Q: The target is a nuclear transport factor 2 family protein from Nocardia: MSTGADGVEVVLRYLAASNAGDRAAVEELLADEATFTLWGRLPVSGTTVGKRAIVESLMPGARKLFQPGTLQLRPLHVMADGDHVVAEVHAEGTSAAGTAYDTQYCMVFQVCDGQILAVREYMDTSYAETVLCPHL

The starting minibinder is: MSVEVTEEVLEKAERLHELKKEKEAKGEPSEPNADLLLHIYNNLRANPDDDDPMVVAQKEYLFKLLEKAEKELGVE

Folding the sequences together gives this model.
């Protein structure tokens, strides 16, 4: 059964695994039917359904928007309410074109039985588009 | 303007994806990268809901990419 403390730990482990490029750890933390919603109107925006699609499709595509190994998602403040966990996250990195990327996300997670069922990520899409999608 | 992702649109997206993979294997830049194009294609295939404004925006983006590719790369 997920409690507030358990959910926060799951989210912190997810962010650390993502930062480390540890695919196996990420896969372990996502439920099979997990969804990942990137709210906005960017190329990467939308809802990705299923752990396989998140790990094999969304993450590789999104990671290639950055120079390899440069994107870091650092939790600033993480709070829980029931099975929901909200993380304020500092996102820092270097775009594929070499531009500094420095922004903040609000990420909402639903955690059940030690696994993430849903992620909703909100960001400044104007900034993200300007830095990550300059040539469209 | 297309608001419907037909089988023909999906086939064009697959051909563009393969072309982008070939360019990236040669070390040539590809924007959007081949993985991101594949993600867009798969996501639209799985969720064709025209009432979702994010889906509509992603469809319009895909259509714009295919038009550009047809003009520049001969992909149809």
């Amino acid at each position: 059964m997920s409690t507030g403390a358990d959910g926060v730990e799951v989210v912190l482990r997810y962010l650390a695994a993502s930062n480390a490029g540890d695919r196996a750890a990420v896969e372990e933390l996502l439920a099979d039917e997990a969804t990942f919603t990137l709210w906005g109107r960017l190329p990467v925006s939308g809802t990705t359904v299923g752990k396989r699609a998140i790990v094999e499709s969304l993450m590789p595509g999104a990671r290639k928007l950055f120079q390899p190994g440069t994107l870091q998602l650092r939790p600033l403040h993480v709070m829980a309410d029931g099975d929901h966990v909200v993380a304020e996250v500092h996102a820092e990195g270097t775009s594929a074109a070499g531009t500094a990327y420095d922004t903040q996300y609000c990420m909402v997670f639903q955690v059940c039985d030690g696994q993430i069922l849903a992620v909703r990520e909100y960001m400044d899409t104007s900034y993200a588009e300007t830095v990550l999608c300059p040539h469209l | 303007m297309s608001v419907e992702v037909t089988e023909e649109v999906l086939e064009k997206a697959e051909r563009l994806h393969e072309l982008k993979k070939e360019k990236e294997a040669k070390g040539e830049p590809s924007e959007p990268n081949a993985d991101l194009l594949l993600h867009i294609y798969n996501n639209l295939r799985a969720n064709p809901d025209d009432d979702d404004p994010m889906v509509v925006a992603q469809k319009e983006y895909l259509f714009k990419l295919l038009e550009k590719a047809e003009k520049e790369l001969g992909v149809e």

How does it sit on the target?

A: It has no reliably predicted placement. All structures and outcomes here are computed, and none has been tested experimentally. Each variant mutates the binder and is compared with the baseline, the best design so far, which changes only when a variant beats it.

Q: Asn43 in helix 2 and Tyr61 in helix 3 have no known partners. Is changing Asn43 to Glu and Tyr61 to Leu predicted to improve binding, or is it a liability?

A: It's a liability. The placement remains uncertain, so contacts offer no explanation, and neither mutation can be singled out.

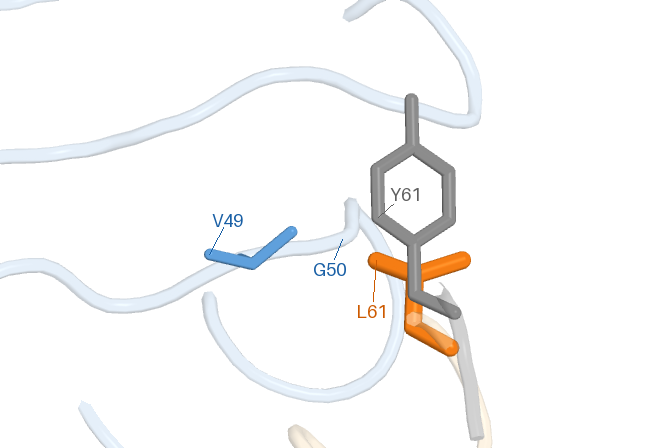
Tyr61 to Leu near target Val49 and Gly50, with the old binder laid onto the new pose, the old side chain gray, the new one orange and target residues blue. Throughout, dashed lines are the polar contacts of just the one model drawn; the text counts only contacts that most of the models share.

Q: Leu62 in helix 3 also has no assignable contacts. Would Leu62 to Gln be expected to raise or lower binding?

A: Raise it, most likely, and this becomes the baseline. The binder now has a credible pose, with Gln62 hydrogen bonding to the backbone of target Ser45. An amide can make that bond where leucine cannot, which may help fix the orientation.

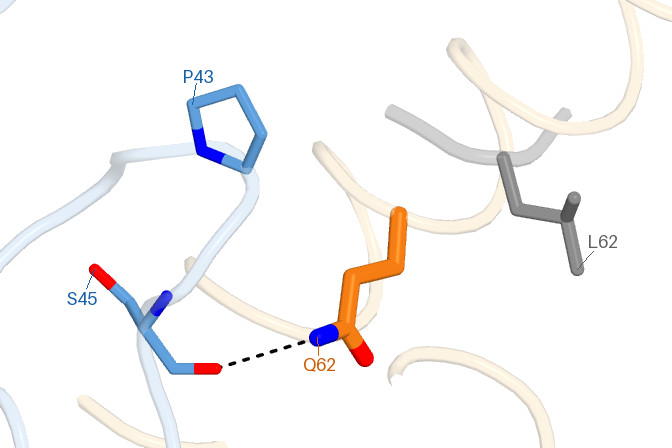
Leu62 to Gln, with target Pro43 and Ser45.

Q: His39 in helix 2 hydrogen bonds to target Thr48 and the backbone of Val44 and Ser45, and rests against Val44, Ser57 and Leu58. Is predicted binding enhanced by His39 to Gln?

A: No, diminished, and the pose becomes uncertain. Glutamine can hydrogen bond too, but probably cannot match the way a rigid ring combines packing with well-aimed polar atoms.

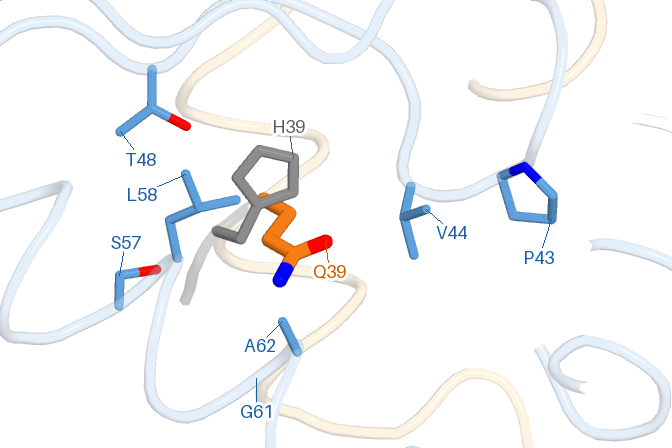
His39 to Gln, with target Val44, Thr48, Ser57 and Leu58.

Q: Glu31, in a loop, only grazes target His135. If Glu31 to Pro were built, would it beat the baseline?

A: Probably not; it would fall short, and its placement is unclear. So faint a contact doesn't explain that, though proline may constrain the loop awkwardly.

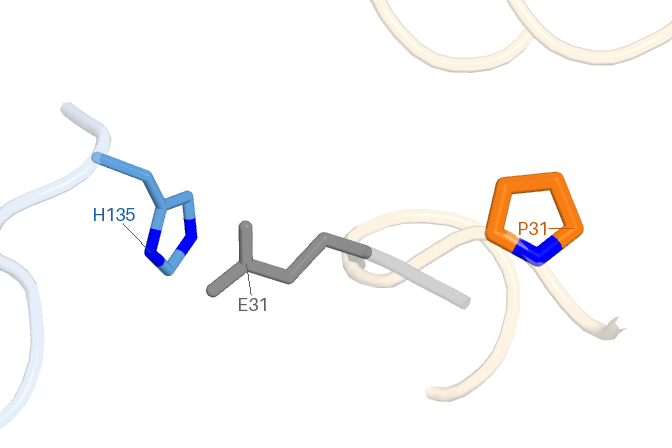
Glu31 to Pro, with target His135.

Q: In helix 3, Gln58 bonds to the backbone of target Gly40 and lies against Ser45, whose backbone Gln62 holds. Do Gln58 to Phe and Gln62 to Met improve predicted binding, or are they a liability?

A: They're a large liability, leaving no dependable pose. Both amides give way to nonpolar groups, which plausibly leaves the target loop's backbone without partners. The share of each mutation is unknown.

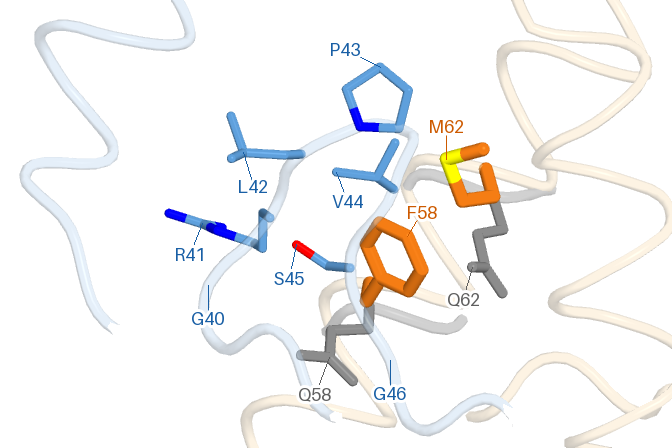
Gln58 to Phe and Gln62 to Met, laid onto the earlier pose, with target Gly40 and Ser45.

Q: Loop residue Pro32 brushes target Leu136, and Leu36 in helix 2 sits against target Pro43 and Gly61. Would Pro32 to Leu with Leu36 to Ile be expected to raise or lower binding?

A: Raise it, most likely by a lot, and both enter the baseline. Leu32 still only brushes the target, but Ile36 adds target Val44 and Leu65 to its partners. Binder Glu31 now meets target Cys133 and Pro134 and bonds to the His135 backbone, although some packing elsewhere is lost. A snugger hydrophobic fit and a freer loop could both contribute.

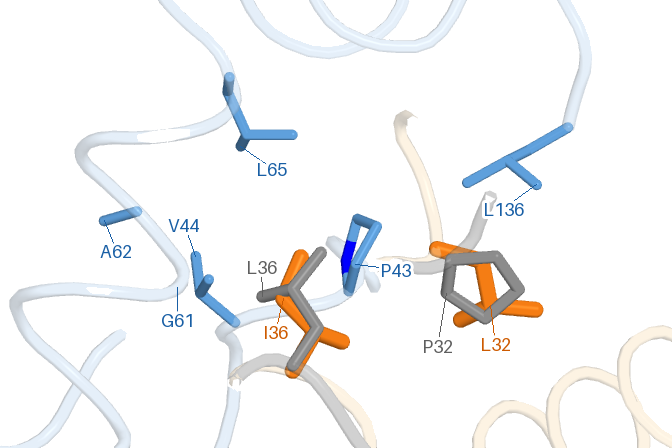
Leu36 to Ile and Pro32 to Leu, with target Pro43, Val44, Gly61, Leu65 and Leu136.

Q: The binder's Leu65, in helix 3, leans on target Pro43 and Leu136. Is predicted binding enhanced by Leu65 to Ser?

A: No, diminished. Ser65 makes no lasting contact, and seems too small and polar to cover this hydrophobic patch. New packing by binder Leu32 and Gln58 doesn't compensate.

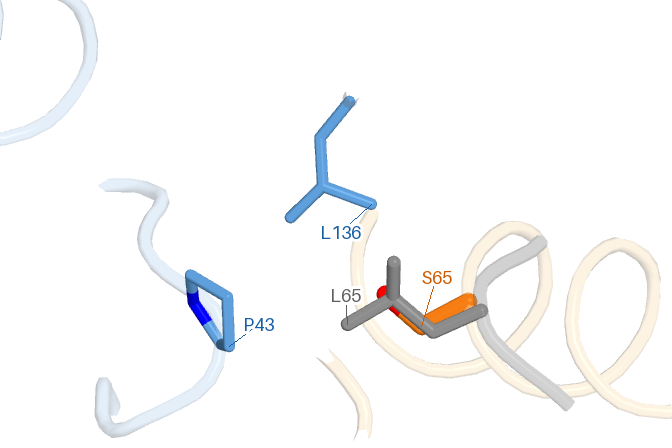
Leu65 to Ser, with target Pro43 and Leu136.

Q: Ile36 nestles among target Pro43, Val44, Gly61 and Leu65. Would an Ile36 to Glu variant beat the baseline?

A: Probably not; it would fall far short, with no trustworthy pose. The likely cost is burying a charge among nonpolar residues.

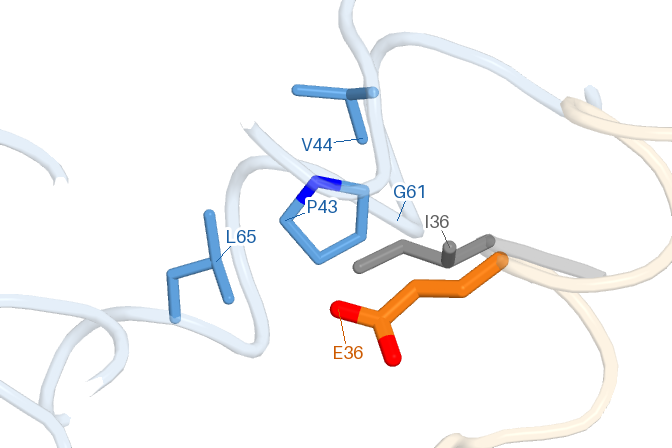
Ile36 to Glu, with target Pro43, Val44, Gly61 and Leu65.

Q: Asn42 in helix 2 hydrogen bonds to target Ser57. Does Asn42 to Ala improve predicted binding, or is it a liability?

A: It's a liability. Ala42 has no persistent contact, suggesting that the bond to the target's helix is worth keeping.

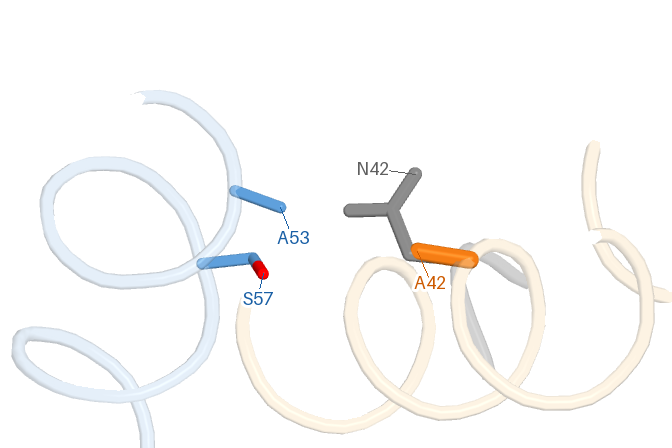
Asn42 to Ala, with target Ala53 and Ser57.

Q: Leu38, on the same binder helix, rests on target Ser57. Would Leu38 to Phe be expected to raise or lower binding?

A: Lower it, most likely. Phe38 reaches no additional partner. The binder's His39 trades packing on target Ser57 for a backbone hydrogen bond to it, and its Asn33 loses a bond to the target's Gly61 backbone. The larger ring may nudge the binder out of position.

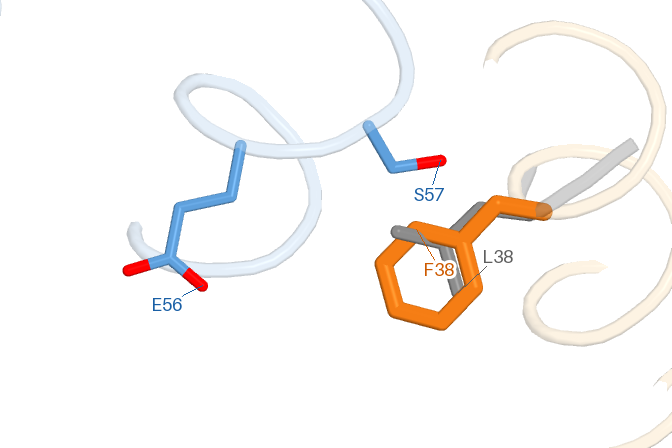
Leu38 to Phe, with target Glu56 and Ser57.

Q: In helix 3, Met54 lies against target Trp39, and Tyr61 against target Arg41, Leu42 and Pro43. Is predicted binding enhanced by Met54 to Lys with Tyr61 to Trp?

A: Yes, enhanced, and both are carried forward. Lys54 only skims target Trp39. Trp61 contacts target Arg41, Leu42 and Leu136 and hydrogen bonds to the Leu42 backbone. Binder Asn43 gains a bond to target Thr48, while binder Gln58 gives up its bonds to the target backbone. A broad ring with a hydrogen bond donor plausibly suits this loop, but the two mutations aren't tested separately.

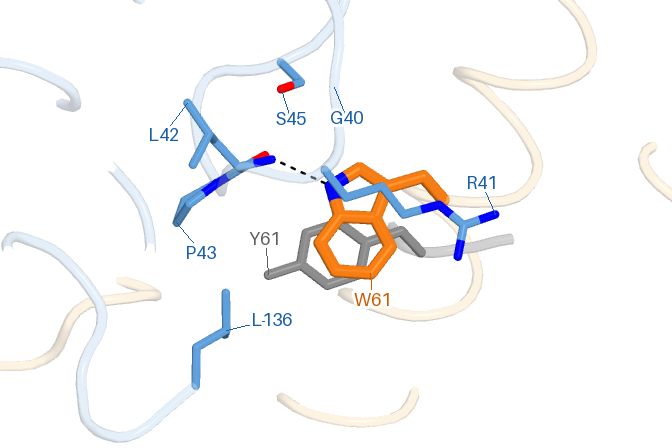
Tyr61 to Trp, with target Arg41, Leu42, Pro43 and Leu136.

Q: The binder's Leu65 now rests on target Leu136. Would Leu65 to Phe beat the baseline?

A: Probably not; it would fall short. Phe65 moves onto target Arg41, Leu42 and Pro43, while binder Trp61 loses its hold on Leu42 and binder Asn43 its bond to Thr48. The two rings seem to compete for one surface, so wider contact needn't mean a better fit.

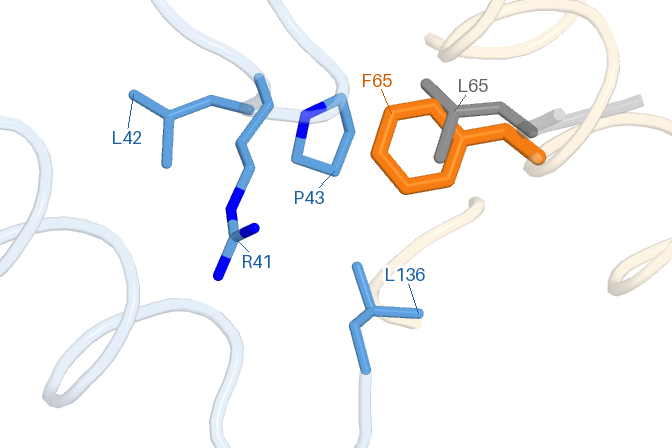
Leu65 to Phe, with target Arg41, Leu42, Pro43 and Leu136.

Q: His39 still bonds to target Val44, Ser45 and Thr48 while touching Ser57 and Leu58. Does His39 to Val improve predicted binding, or is it a liability?

A: It's a liability. Val39 keeps the packing on target Ser57 and Leu58 but makes no hydrogen bonds, and binder Asn42 loses its bond to Ser57. Together with the glutamine result, this suggests the site needs both shape and polarity.

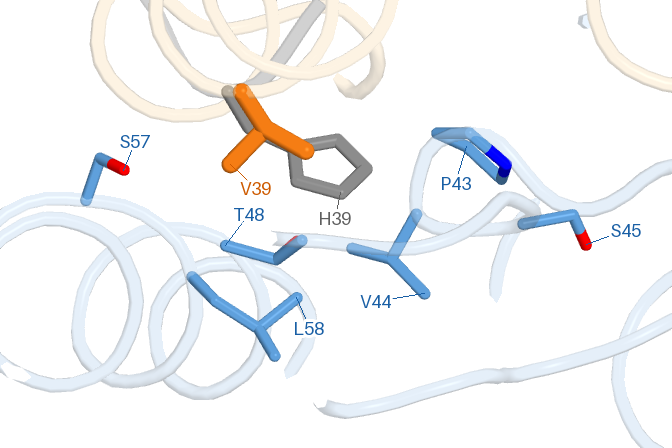
His39 to Val, with target Val44, Ser45, Thr48, Ser57 and Leu58.

Q: Glu24 in helix 1 forms a salt bridge with the target's Lys64. Would Glu24 to Gln be expected to raise or lower binding?

A: Neither; it would likely leave binding about unchanged, so Glu24 stays. Gln24 hardly reaches the lysine. The bridge may be worth little because binder Asp35 also pairs with that charge.

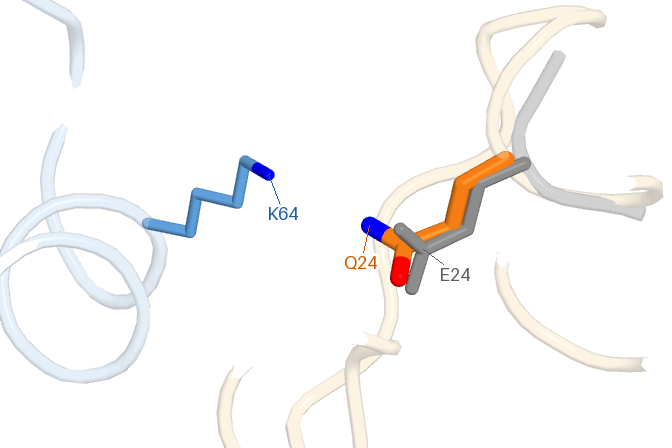
Glu24 to Gln, with target Lys64.

Q: Ile36 currently sits against target Pro43, Val44 and Gly61. Is predicted binding enhanced by Ile36 to Tyr?

A: No, greatly diminished, and the binder has no clear placement. Tyrosine is probably too bulky here. Given the glutamate result too, the spot appears to need a compact, nonpolar side chain.

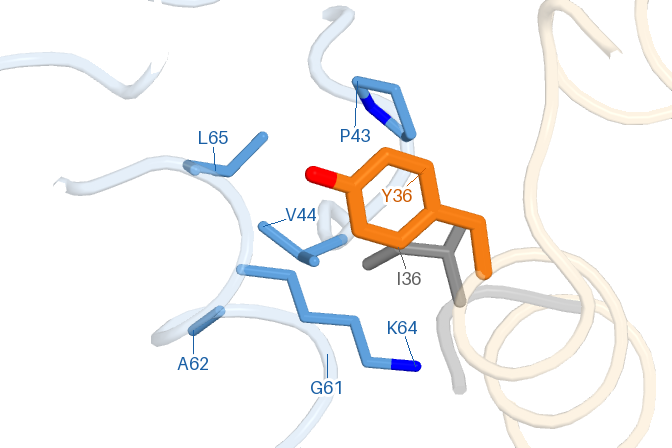
Ile36 to Tyr, with target Pro43, Val44, Gly61 and Leu65.

Q: Glu31 touches target Cys133 and His135 and bonds to the backbone of His135 and Leu136. Asp35 in helix 2 touches target Pro60 and pairs with Lys64. Would Glu31 to Trp with Asp35 to Trp beat the baseline?

A: Probably not; it would fall far short. Trp31 covers target Pro43, Leu65, Cys133 and Leu136, and Trp35 covers target Val44, Ser57, Leu58 and Gly61, bonding to Ser57. But the bonds to the target's tail vanish, as do the salt bridges to its Lys64 and binder Asn33's bond to its Gly61. The added bulk apparently displaces a useful polar network, though neither mutation is isolated.

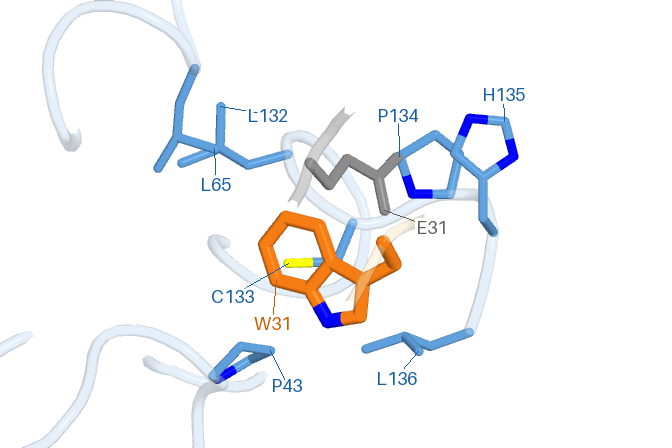
Glu31 to Trp, with target Pro43, Leu65, Cys133, His135 and Leu136.

Q: His39 retains its bonds to target Val44, Ser45 and Thr48, and Gln58 now lies on target Gly46 and bonds to Thr47. Do His39 to Glu and Gln58 to Ser improve predicted binding, or are they a liability?

A: They're a large liability, and the pose is no longer dependable. Glutamate brings a charge into a close-packed site, and serine may be too short to reach target Thr47. Either could be responsible.

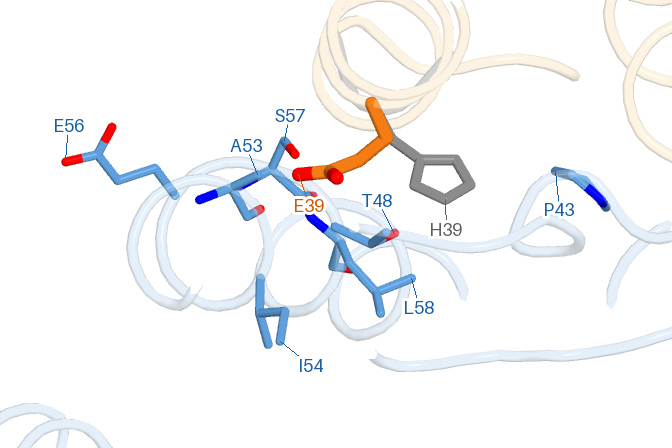
His39 to Glu, laid onto the earlier pose, with target Thr48, Ser57 and Leu58.

Q: Asn43 touches target Gly46 and hydrogen bonds to Thr48 and the backbone of Thr47. Would Asn43 to Asp be expected to raise or lower binding?

A: Lower it, most likely by a wide margin, with no reliable pose left. Aspartate has nearly the same shape but is charged and cannot donate hydrogen bonds, so this target strand probably wants a neutral amide. The earlier variant containing Glu43 is consistent with that.

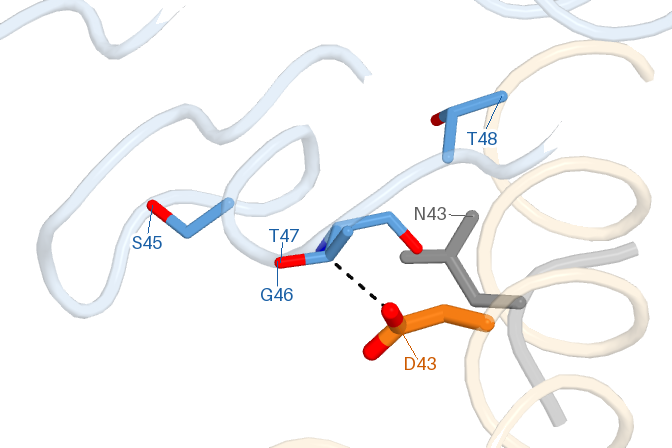
Asn43 to Asp, with target Gly46, Thr47 and Thr48.

Q: The binder's own Lys64, in helix 3, sits near the like charge of target Arg41. Is predicted binding enhanced by Lys64 to Glu?

A: Yes, enhanced, and the mutation is kept. Glu64 forms a salt bridge with target Arg41, presumably turning repulsion into attraction.

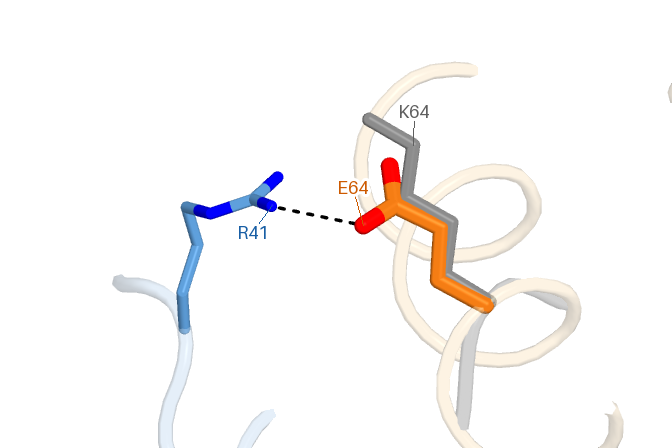
Lys64 to Glu, with target Arg41.

Q: Which design is best overall?

A: That last variant, which is predicted to bind far better than the start and has a confidently modelled interface. It carries Pro32 to Leu, Leu36 to Ile, Met54 to Lys, Tyr61 to Trp, Leu62 to Gln and Lys64 to Glu.

Its sequence is: MSVEVTEEVLEKAERLHELKKEKEAKGEPSELNADILLHIYNNLRANPDDDDPKVVAQKEWQFELLEKAEKELGVE

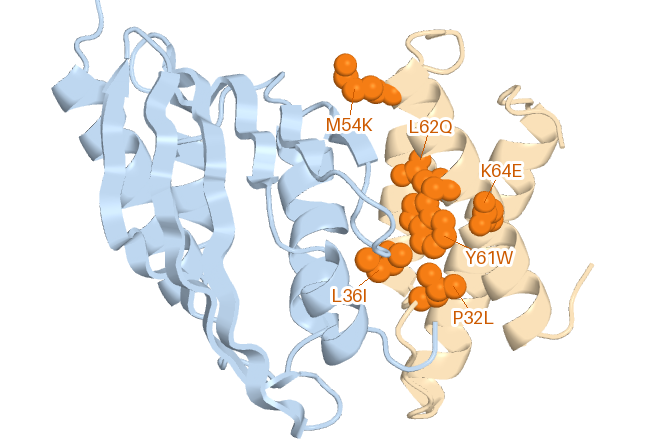
The final complex, with the target pale blue, the binder pale orange and side chains that differ from the start as orange spheres.

Q: What does this target want from a binder?

A: The predictions favor a closely fitted hydrophobic patch surrounded by specific hydrogen bonds. On binder helix 2, that means a compact aliphatic residue at 36 against target Pro43, Val44 and Gly61, histidine at 39 linking the target's loop, strand and helix, and neutral amides at 42 and 43 for target Ser57, Thr47 and Thr48.

On helix 3, they favor Gln62 for the target's Ser45 backbone, leucine at 65 for its Pro43 and Leu136, and an acid at 64 facing its Arg41. With less certainty, since they change only in pairs, they favor binder Trp61, Gln58 and Asp35. Binder Glu31 holds the target's tail, whereas the charge on Glu24 seems dispensable.

They disfavor charge or bulk at binder position 36, an acid at 43, proline at 31, any tested replacement of His39, trimming 42 or 65, and aromatic rings at 38, at 65, or at 31 and 35 together, where extra bulk comes at the expense of existing hydrogen bonds.